Fitting a nanobody to a 4Fe-4S dicluster protein

This site asks a binder to bury exposed aromatic rings and aliphatic side chains while still satisfying the charged and polar groups between them. It spans short helices and loops of a 4Fe-4S dicluster domain-containing protein from a Candidatus Lokiarchaeota archaeon. All structures here were computed, and every change in binding is a prediction rather than a measurement.

The target sequence: MKRLKINEKRCTGCTQCILVCPINLQIEPKLKQGVIPPKKDSKTDLIMRVINGKTTLIHPEYCYNKDFDFECERCVKICPTGAFQIIDEE

The starting nanobody: QVQLQESGGGLVQPGGSLRLSCIASGRTSDILREGWFRQVPGKERTFVSGIDLILGEIYYVNSVKGRFTISRDRAKNTVYLQMNSLKPEDTAVYYCAANLLGERDSYWGQGTQVTVSS

Co-folded model of the target and the binder:
């Protein structure tokens, strides 16, 4: 099963990955550059947030499902420093 | 949680058509992915067709491309599988499945039998 990982040493905190993520946009449709998204319950929180100047993955496990192996690479492709990786685990 | 109910299966001759329906109820606004799988006795359940509801992207297994069409009626929370040019190898139990936000496991319907025989 695929899993999203981030190398935070490469992350500049630019927020592009947060704004492009389709699941983030479903959870919070009013995402805007320069605006901190509101707090949410832990289970229904965004896939990723900027915390302490770096993107932190909160629910990377929701990006992929073992039965519906649909590929989403938006955050990987948008990141200017290549901080994201998609890794096959199992 | 979500409940899925399939309908539309049956017996049909080769070259015929069937339309499967899957009605969803419960946490339907949280559905991220929805689609159809099929299972032949003694074999693993395999993907047939699906919709990524966030991106609006539609997927098919190669063996059904051009013959099957998946569609969704958002107002009715219903996903359809139009199956044309049916072949004996399409014979299986067809399952509707959904993946919800916050849930790693998929939800499954009870299945509907499709039999294609000459």
């Amino acid at each position: 099963m695929k899993r999203l990982k981030i190398n935070e040493k490469r992350c500049t905190g630019c927020t592009q990955c947060i704004l492009v993520c389709p699941i983030n946009l479903q959870i919070e449709p009013k995402l805007k550059q320069g605006v901190i998204p509101p707090k949410k319950d832990s289970k229904t929180d965004l896939i990723m947030r900027v915390i302490n100047g770096k993107t932190t993955l909160i629910h990377p496990e929701y990006c992929y499902n073992k039965d519906f192996d649909f590929e989403c690479e938006r955050c990987v492709k948008i990141c200017p420093t290549g901080a994201f990786q998609i890794i096959d685990e199992e | 949680q979500v409940q899925l109910q399939e309908s539309g299966g049956g017996l049909v001759q080769p070259g015929g058509s069937l339309r499967l329906s899957c009605i969803a109820s419960g946490r339907t606004s949280d559905i991220l992915r929805e689609g159809w799988f099929r299972q032949v006795p003694g074999k693993e359940r395999t993907f047939v067709s699906g919709i990524d509801l966030i991106l609006g992207e539609i997927y098919y297994v190669n063996s059904v491309k051009g013959r099957f069409t998946i569609s969704r009626d958002r107002a009715k929370n219903t996903v359809y599988l139009q199956m044309n040019s049916l072949k004996p190898e399409d014979t299986a139990v067809y399952y509707c499945a959904a993946n919800l936000l916050g849930e790693r496991d998929s939800y499954w319907g009870q299945g509907t039998q499709v039999t294609v025989s000459s």

Numbering is sequential along each chain, with no antibody scheme. At the start, the nanobody gathered R33, F37, F47, D52, Y59, A97 and N99 around the target's F68 and F70. Its CDR2 also lay against the target's P22, while CDR3 ran along the stretch from E61 to F68. Each design was built on the best design so far, and all substitutions are in the nanobody.

As a result of S29A/R104T, predicted affinity increased. Position 29 in CDR1 kept its backbone hydrogen bond to the target's Q26. Position 104 in CDR3 still rested against the target's E61 and bonded through the backbone to N65, and the nanobody's R33 gained contact with that same asparagine. Backbone bonds need no particular side chain, which may be why smaller residues served. Both substitutions were carried forward.

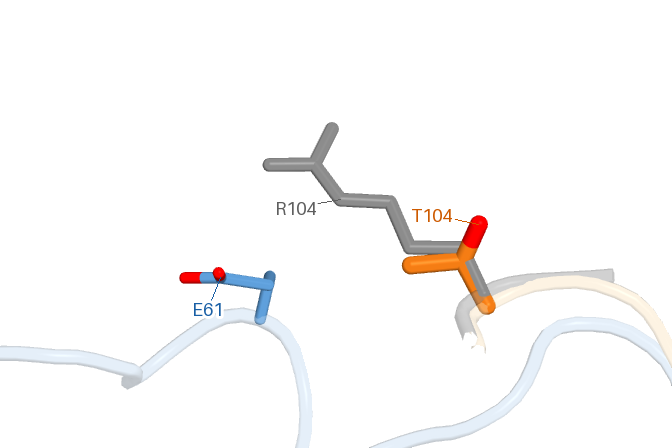
R104T beside the target's E61, with the old side chain gray, the new one orange and target residues blue. In every panel, a dashed line is a polar contact in that particular model; only those that persist from model to model count as bonds in the text.

For the D30L/A97M variant, the predicted strength of binding shrank sharply, and the complex could not be placed reliably. D30 in CDR1 had only grazed the target's Q26, whereas A97 in CDR3 had sat against F68. Methionine may have been too long for a space that a methyl group filled, though the leucine could also have contributed.

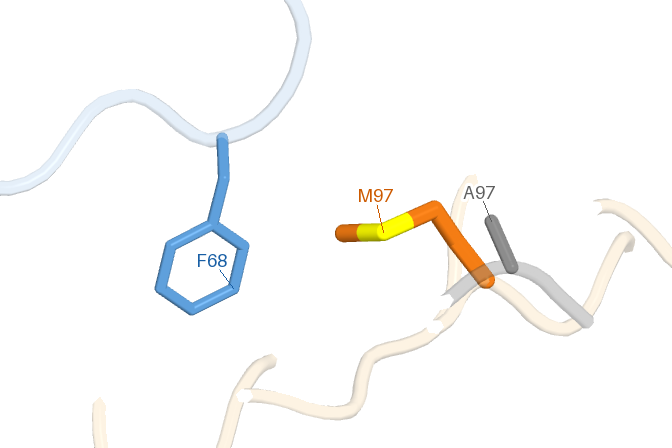
A97M with the target's F68.

Set against the best design so far, I54P/S106N had the advantage in predicted binding. Proline in CDR2 kept isoleucine's contacts with the target's P22 and I23, perhaps while stiffening the loop. Asparagine in CDR3 preserved serine's hydrogen bonds to the target's N65 and D67 and also reached F68, plausibly because its amide is longer yet still polar. The nanobody's L101 picked up the target's T44 as well. The pair was kept.

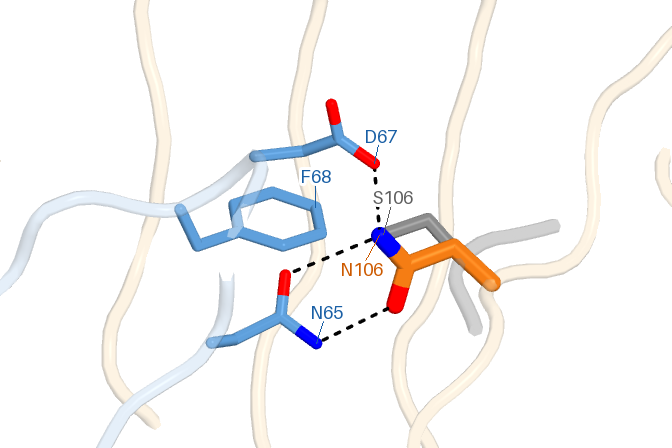
S106N with the target's N65, D67 and F68.

With I51F/P54Y, both in CDR2, predicted affinity decreased. Position 51 stayed at the fringe of the target's F70, so its new ring added little. Tyrosine at 54 held on to the target's P22 but exchanged I23 for L25 and Q26, suggesting that it was too large to settle where proline had.

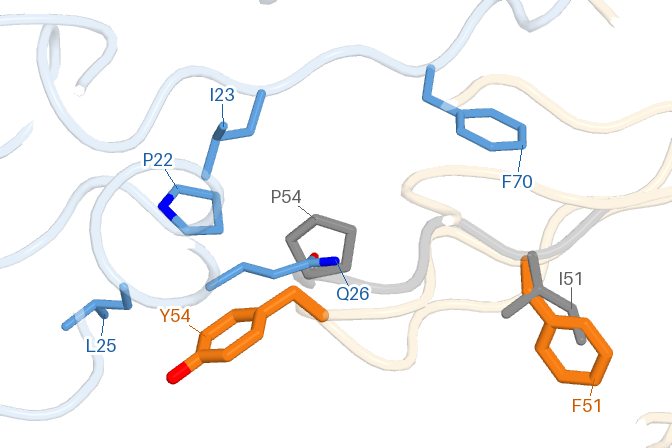
P54Y and I51F with the target's P22, I23, L25, Q26 and F70.

The G35R/I51W variant was predicted to bind far more weakly, and its orientation on the target was uncertain. G35 in CDR1 and I51 in CDR2 had made only glancing contact with the target's F68 and F70, respectively. Such large replacements could have crowded those rings or disturbed the nanobody's own fold.

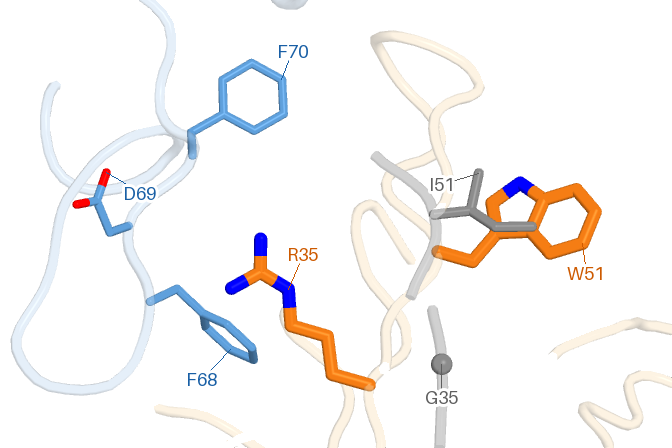
G35R and I51W with the target's F68, D69 and F70.

R33P/Y59L fell far behind the best design so far in predicted binding and gave no dependable model of the complex. R33 in CDR1 had hydrogen-bonded to the backbone of the target's Y62 and C63 while lying against N65, F68 and F70. Proline has neither that reach nor those donors. Leucine also removed the CDR2 ring that had met the target's F70, so either substitution could have been costly.

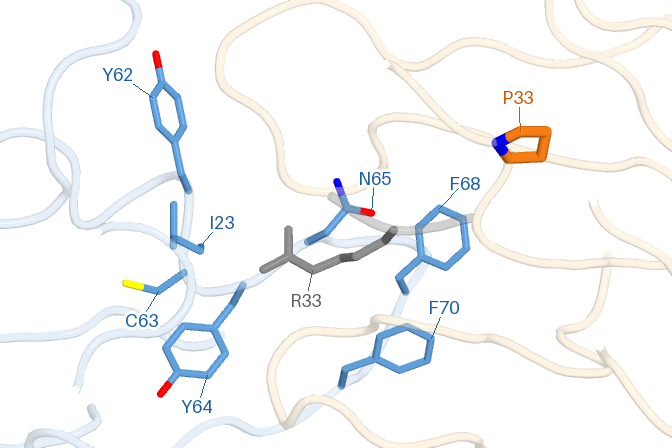
R33P, laid onto the earlier design's pose, with the target's Y62, C63, N65, F68 and F70.

As a result of G50I/E103I, computed affinity dropped steeply. G50 in CDR2 had just brushed the target's F70, and isoleucine there met F68. In CDR3, position 103 gave up its marginal contact with the target's Y62. Meanwhile the nanobody's F47 lost F70, R33 lost N65 and T104 lost E61. The added bulk at 50 may have wedged the surfaces apart.

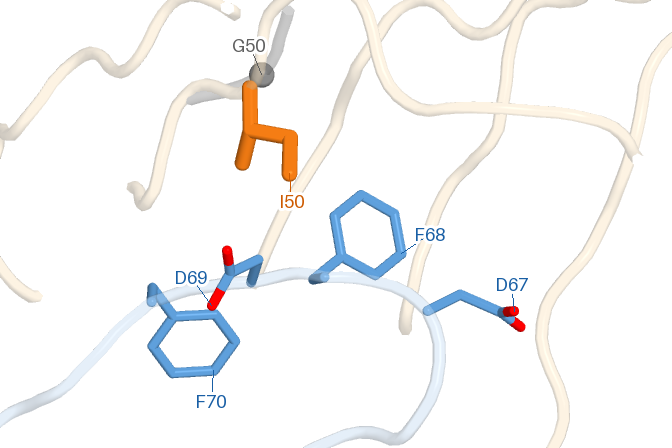
G50I with the target's D67, F68, D69 and F70.

For P54I/T104R, which restored the starting residues at these CDR2 and CDR3 positions, predicted binding weakened. Isoleucine touched the target's P22 and I23 as proline had. Arginine, like threonine, lay against the target's E61 and Y62 and kept the backbone bond to N65. The contacts did not explain the loss, but it suggested that at least one of the earlier substitutions here had helped.

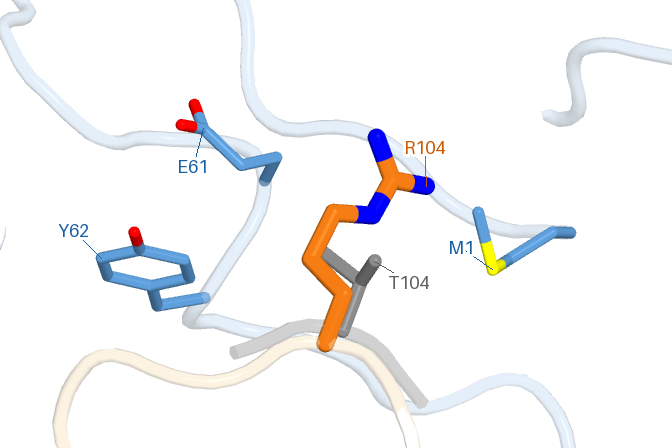
T104R with the target's M1, E61 and Y62.

Between L53P/L101F and the best design so far, the prediction strongly favored the latter. Position 53 in CDR2 remained peripheral to the target's Q26, and phenylalanine in CDR3 met the same I27, T44 and Y62 as leucine. The losses lay nearby: the nanobody's G102 no longer bonded to Y62, T104 left E61 and L55 left C72. The ring may have displaced CDR3, or proline may have bent CDR2.

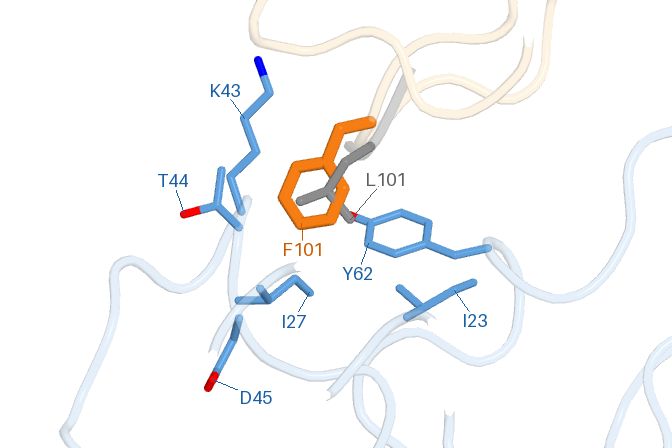
L101F with the target's I27, T44 and Y62.

With L55F/L101V, predicted affinity decreased greatly. Phenylalanine in CDR2 kept the target's P22 and R74 but traded C72 for L25. Valine in CDR3 touched only the target's I27, apparently too short for T44 and Y62. The nanobody's F47 gained F68 and D69, and its E57 formed a salt bridge with R74, but P54, N99 and T104 lost I23, N65 and E61, respectively. The nanobody seems to have shifted, with the new contacts failing to compensate.

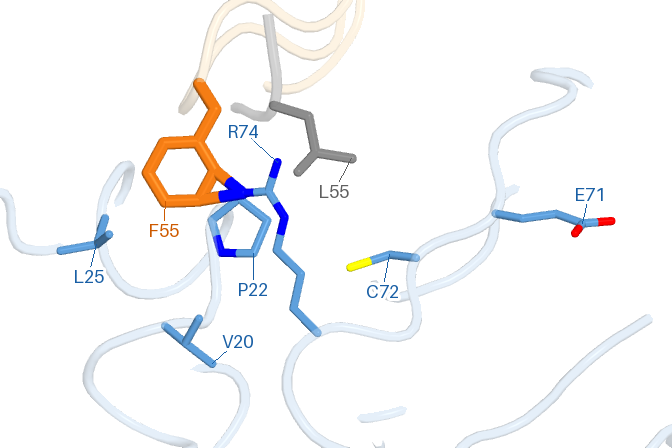
L55F with the target's P22, L25, C72 and R74.

For the D52N/P54I variant, altered only in CDR2, the expected strength of binding shrank markedly. Asparagine lay against the target's F70 as aspartate had, and isoleucine added Q26 to P22 and I23. These contacts offered no explanation. P54I had appeared in a milder loss earlier, which cast some suspicion on D52N without isolating it.

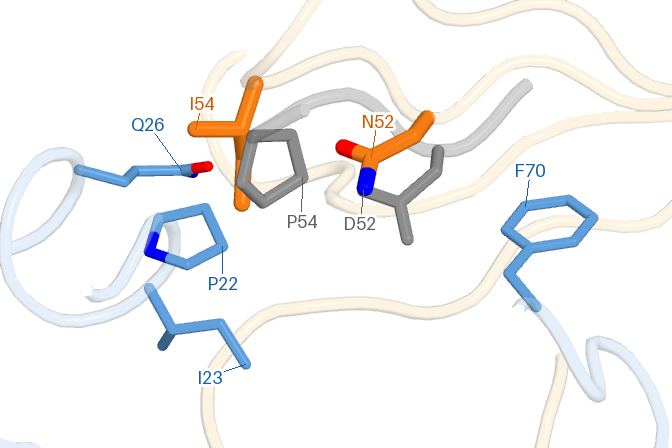
P54I and D52N with the target's P22, I23, Q26 and F70.

N99Y/G102D was at a large predicted disadvantage against the best design so far, with no trustworthy binding geometry. In CDR3, N99 had fitted against the target's N65 and F68, and G102 had made a backbone hydrogen bond to Y62. Tyrosine may have overfilled the first position. Aspartate may have restricted the loop at the second, or brought a negative charge too near the target's E61.

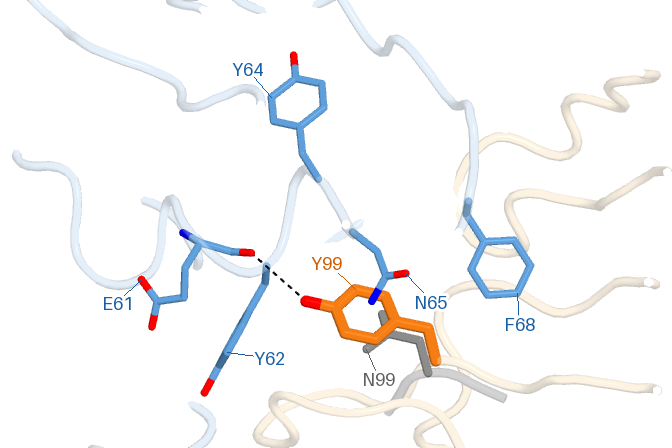
N99Y with the target's E61, Y62, Y64, N65 and F68.

After D52Y/D105G, predicted affinity held about level. Tyrosine in CDR2 kept the target's F70 and extended to P22 and C72, while glycine in CDR3 abolished a salt bridge to the target's K66. The nanobody's P54, L55 and N99 lost I23, C72 and N65, respectively. Gains and losses may have cancelled, and a negative charge at 52 was apparently dispensable. Neither substitution was kept.

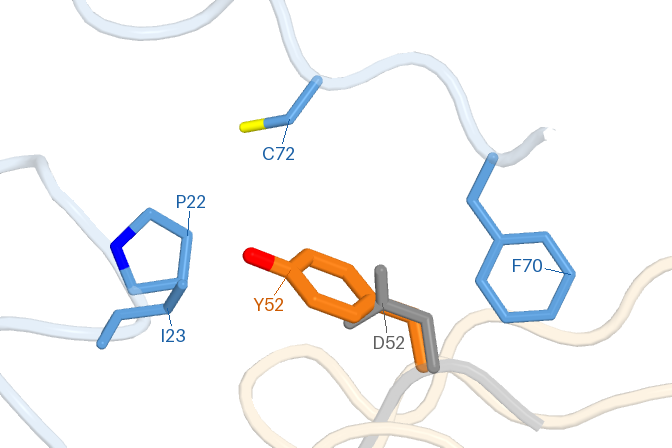
D52Y with the target's P22, I23, F70 and C72.

For R33E/N106Y, the predicted strength of binding fell a long way, and no convincing complex emerged. Glutamate in CDR1 could not donate arginine's hydrogen bonds to the target backbone at Y62 and C63, and it reversed the charge facing a rather acidic surface. Tyrosine in CDR3 replaced the compact amide that had bonded to the target's N65 and D67. Either could account for the result.

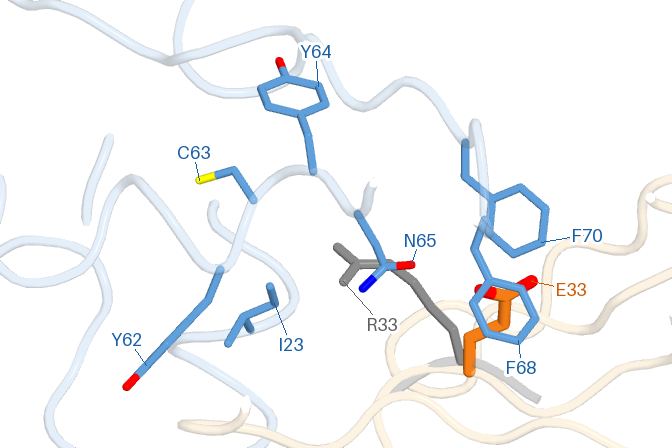
R33E, laid onto the earlier design's pose, with the target's Y62, C63, N65, F68 and F70.

Compared with the best design so far, P54S/L55M came out ahead in predicted binding. Serine kept the target's P22 and I23, and methionine kept P22 and C72 while letting go of R74. No new contact explained the gain, though a small residue beside a flexible, unbranched one might let the tip of CDR2 sit more comfortably. Both were carried forward.

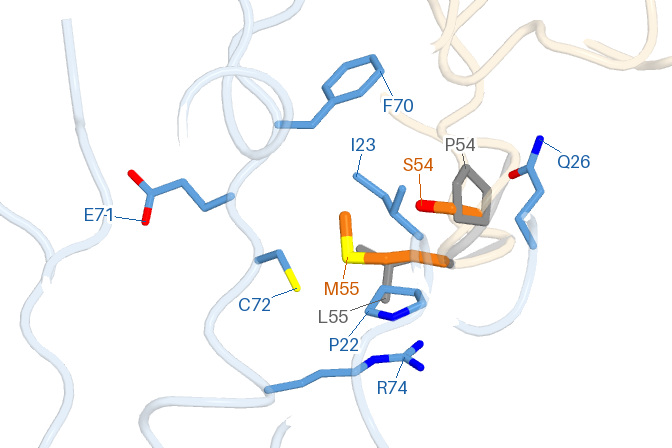
L55M and P54S with the target's P22, I23, C72 and R74.

As a result of R33V/D52W, predicted affinity decreased drastically, and the nanobody's placement was left in doubt. Valine in CDR1 could not reproduce arginine's bonds to the target backbone or its reach across F68 and F70. Tryptophan in CDR2 added bulk where aspartate had met the target's F70. Since tyrosine had been accommodated at 52, the missing arginine seemed the likelier cause.

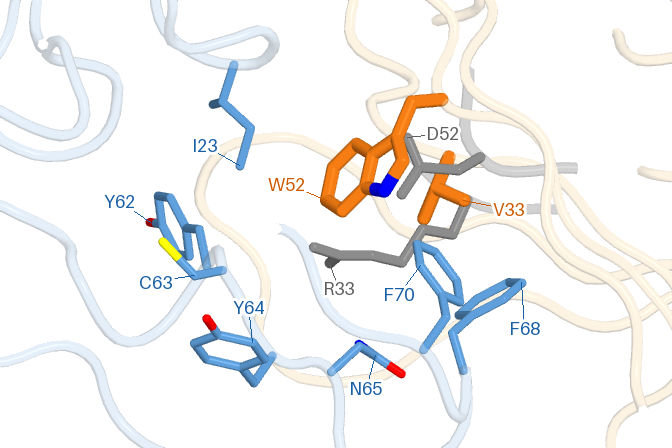
R33V and D52W with the target's Y62, C63, N65, F68 and F70.

For the S54N/Y59H variant, modelled binding became much weaker. Both positions are in CDR2. Asparagine kept the target's P22 but swapped I23 for Q26, much as tyrosine had there. Histidine still touched the target's F70, though its smaller, more polar ring may have covered it less well.

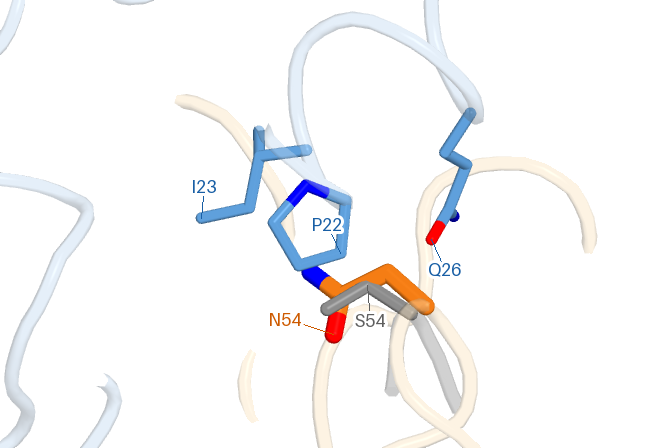
S54N with the target's P22, I23 and Q26.

The best design overall was the one that introduced P54S/L55M. It carried S29A/I54S/L55M/R104T/S106N relative to the start and was predicted to bind far better, with a confidently modelled interface.

Its sequence: QVQLQESGGGLVQPGGSLRLSCIASGRTADILREGWFRQVPGKERTFVSGIDLSMGEIYYVNSVKGRFTISRDRAKNTVYLQMNSLKPEDTAVYYCAANLLGETDNYWGQGTQVTVSS

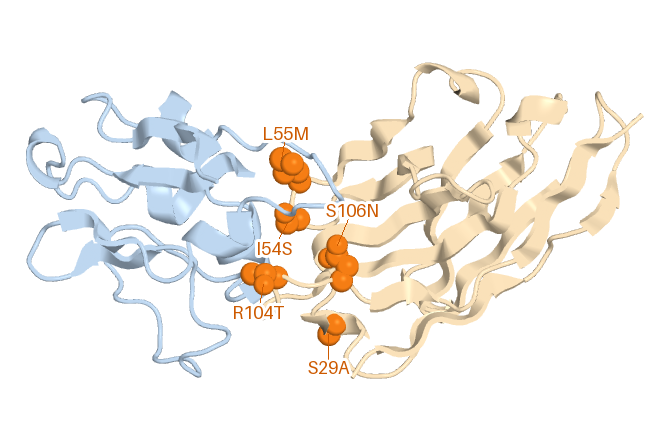
The final complex, with the target pale blue, the nanobody pale orange and side chains that differ from the start as orange spheres.

Because substitutions came in pairs, the lessons for single positions are inferences. The predictions favor a binder that encloses the target's F68 and F70, using aromatic residues at nanobody positions 37, 47 and 59 and compact ones at 35, 50, 97 and 99. They favor arginine at 33, long enough to lie across both rings and donate hydrogen bonds to the target backbone. Every design that replaced it fared far worse.

At the target's P22, I23 and C72, the predictions favor a small residue at 54, serine or proline, beside a flexible hydrophobic one at 55, with aspartate or possibly tyrosine at 52. In CDR3 they favor leucine at 101 for the target's I27, T44 and Y62, glycine at 102 and threonine at 104 with their backbone bonds intact, and asparagine at 106 for the target's N65 and D67. The nanobody's D105 pairs with the target's K66, though it may be expendable. The things to avoid are added bulk at the small positions around the two phenylalanines, resizing L101, and new contacts bought at the expense of established ones.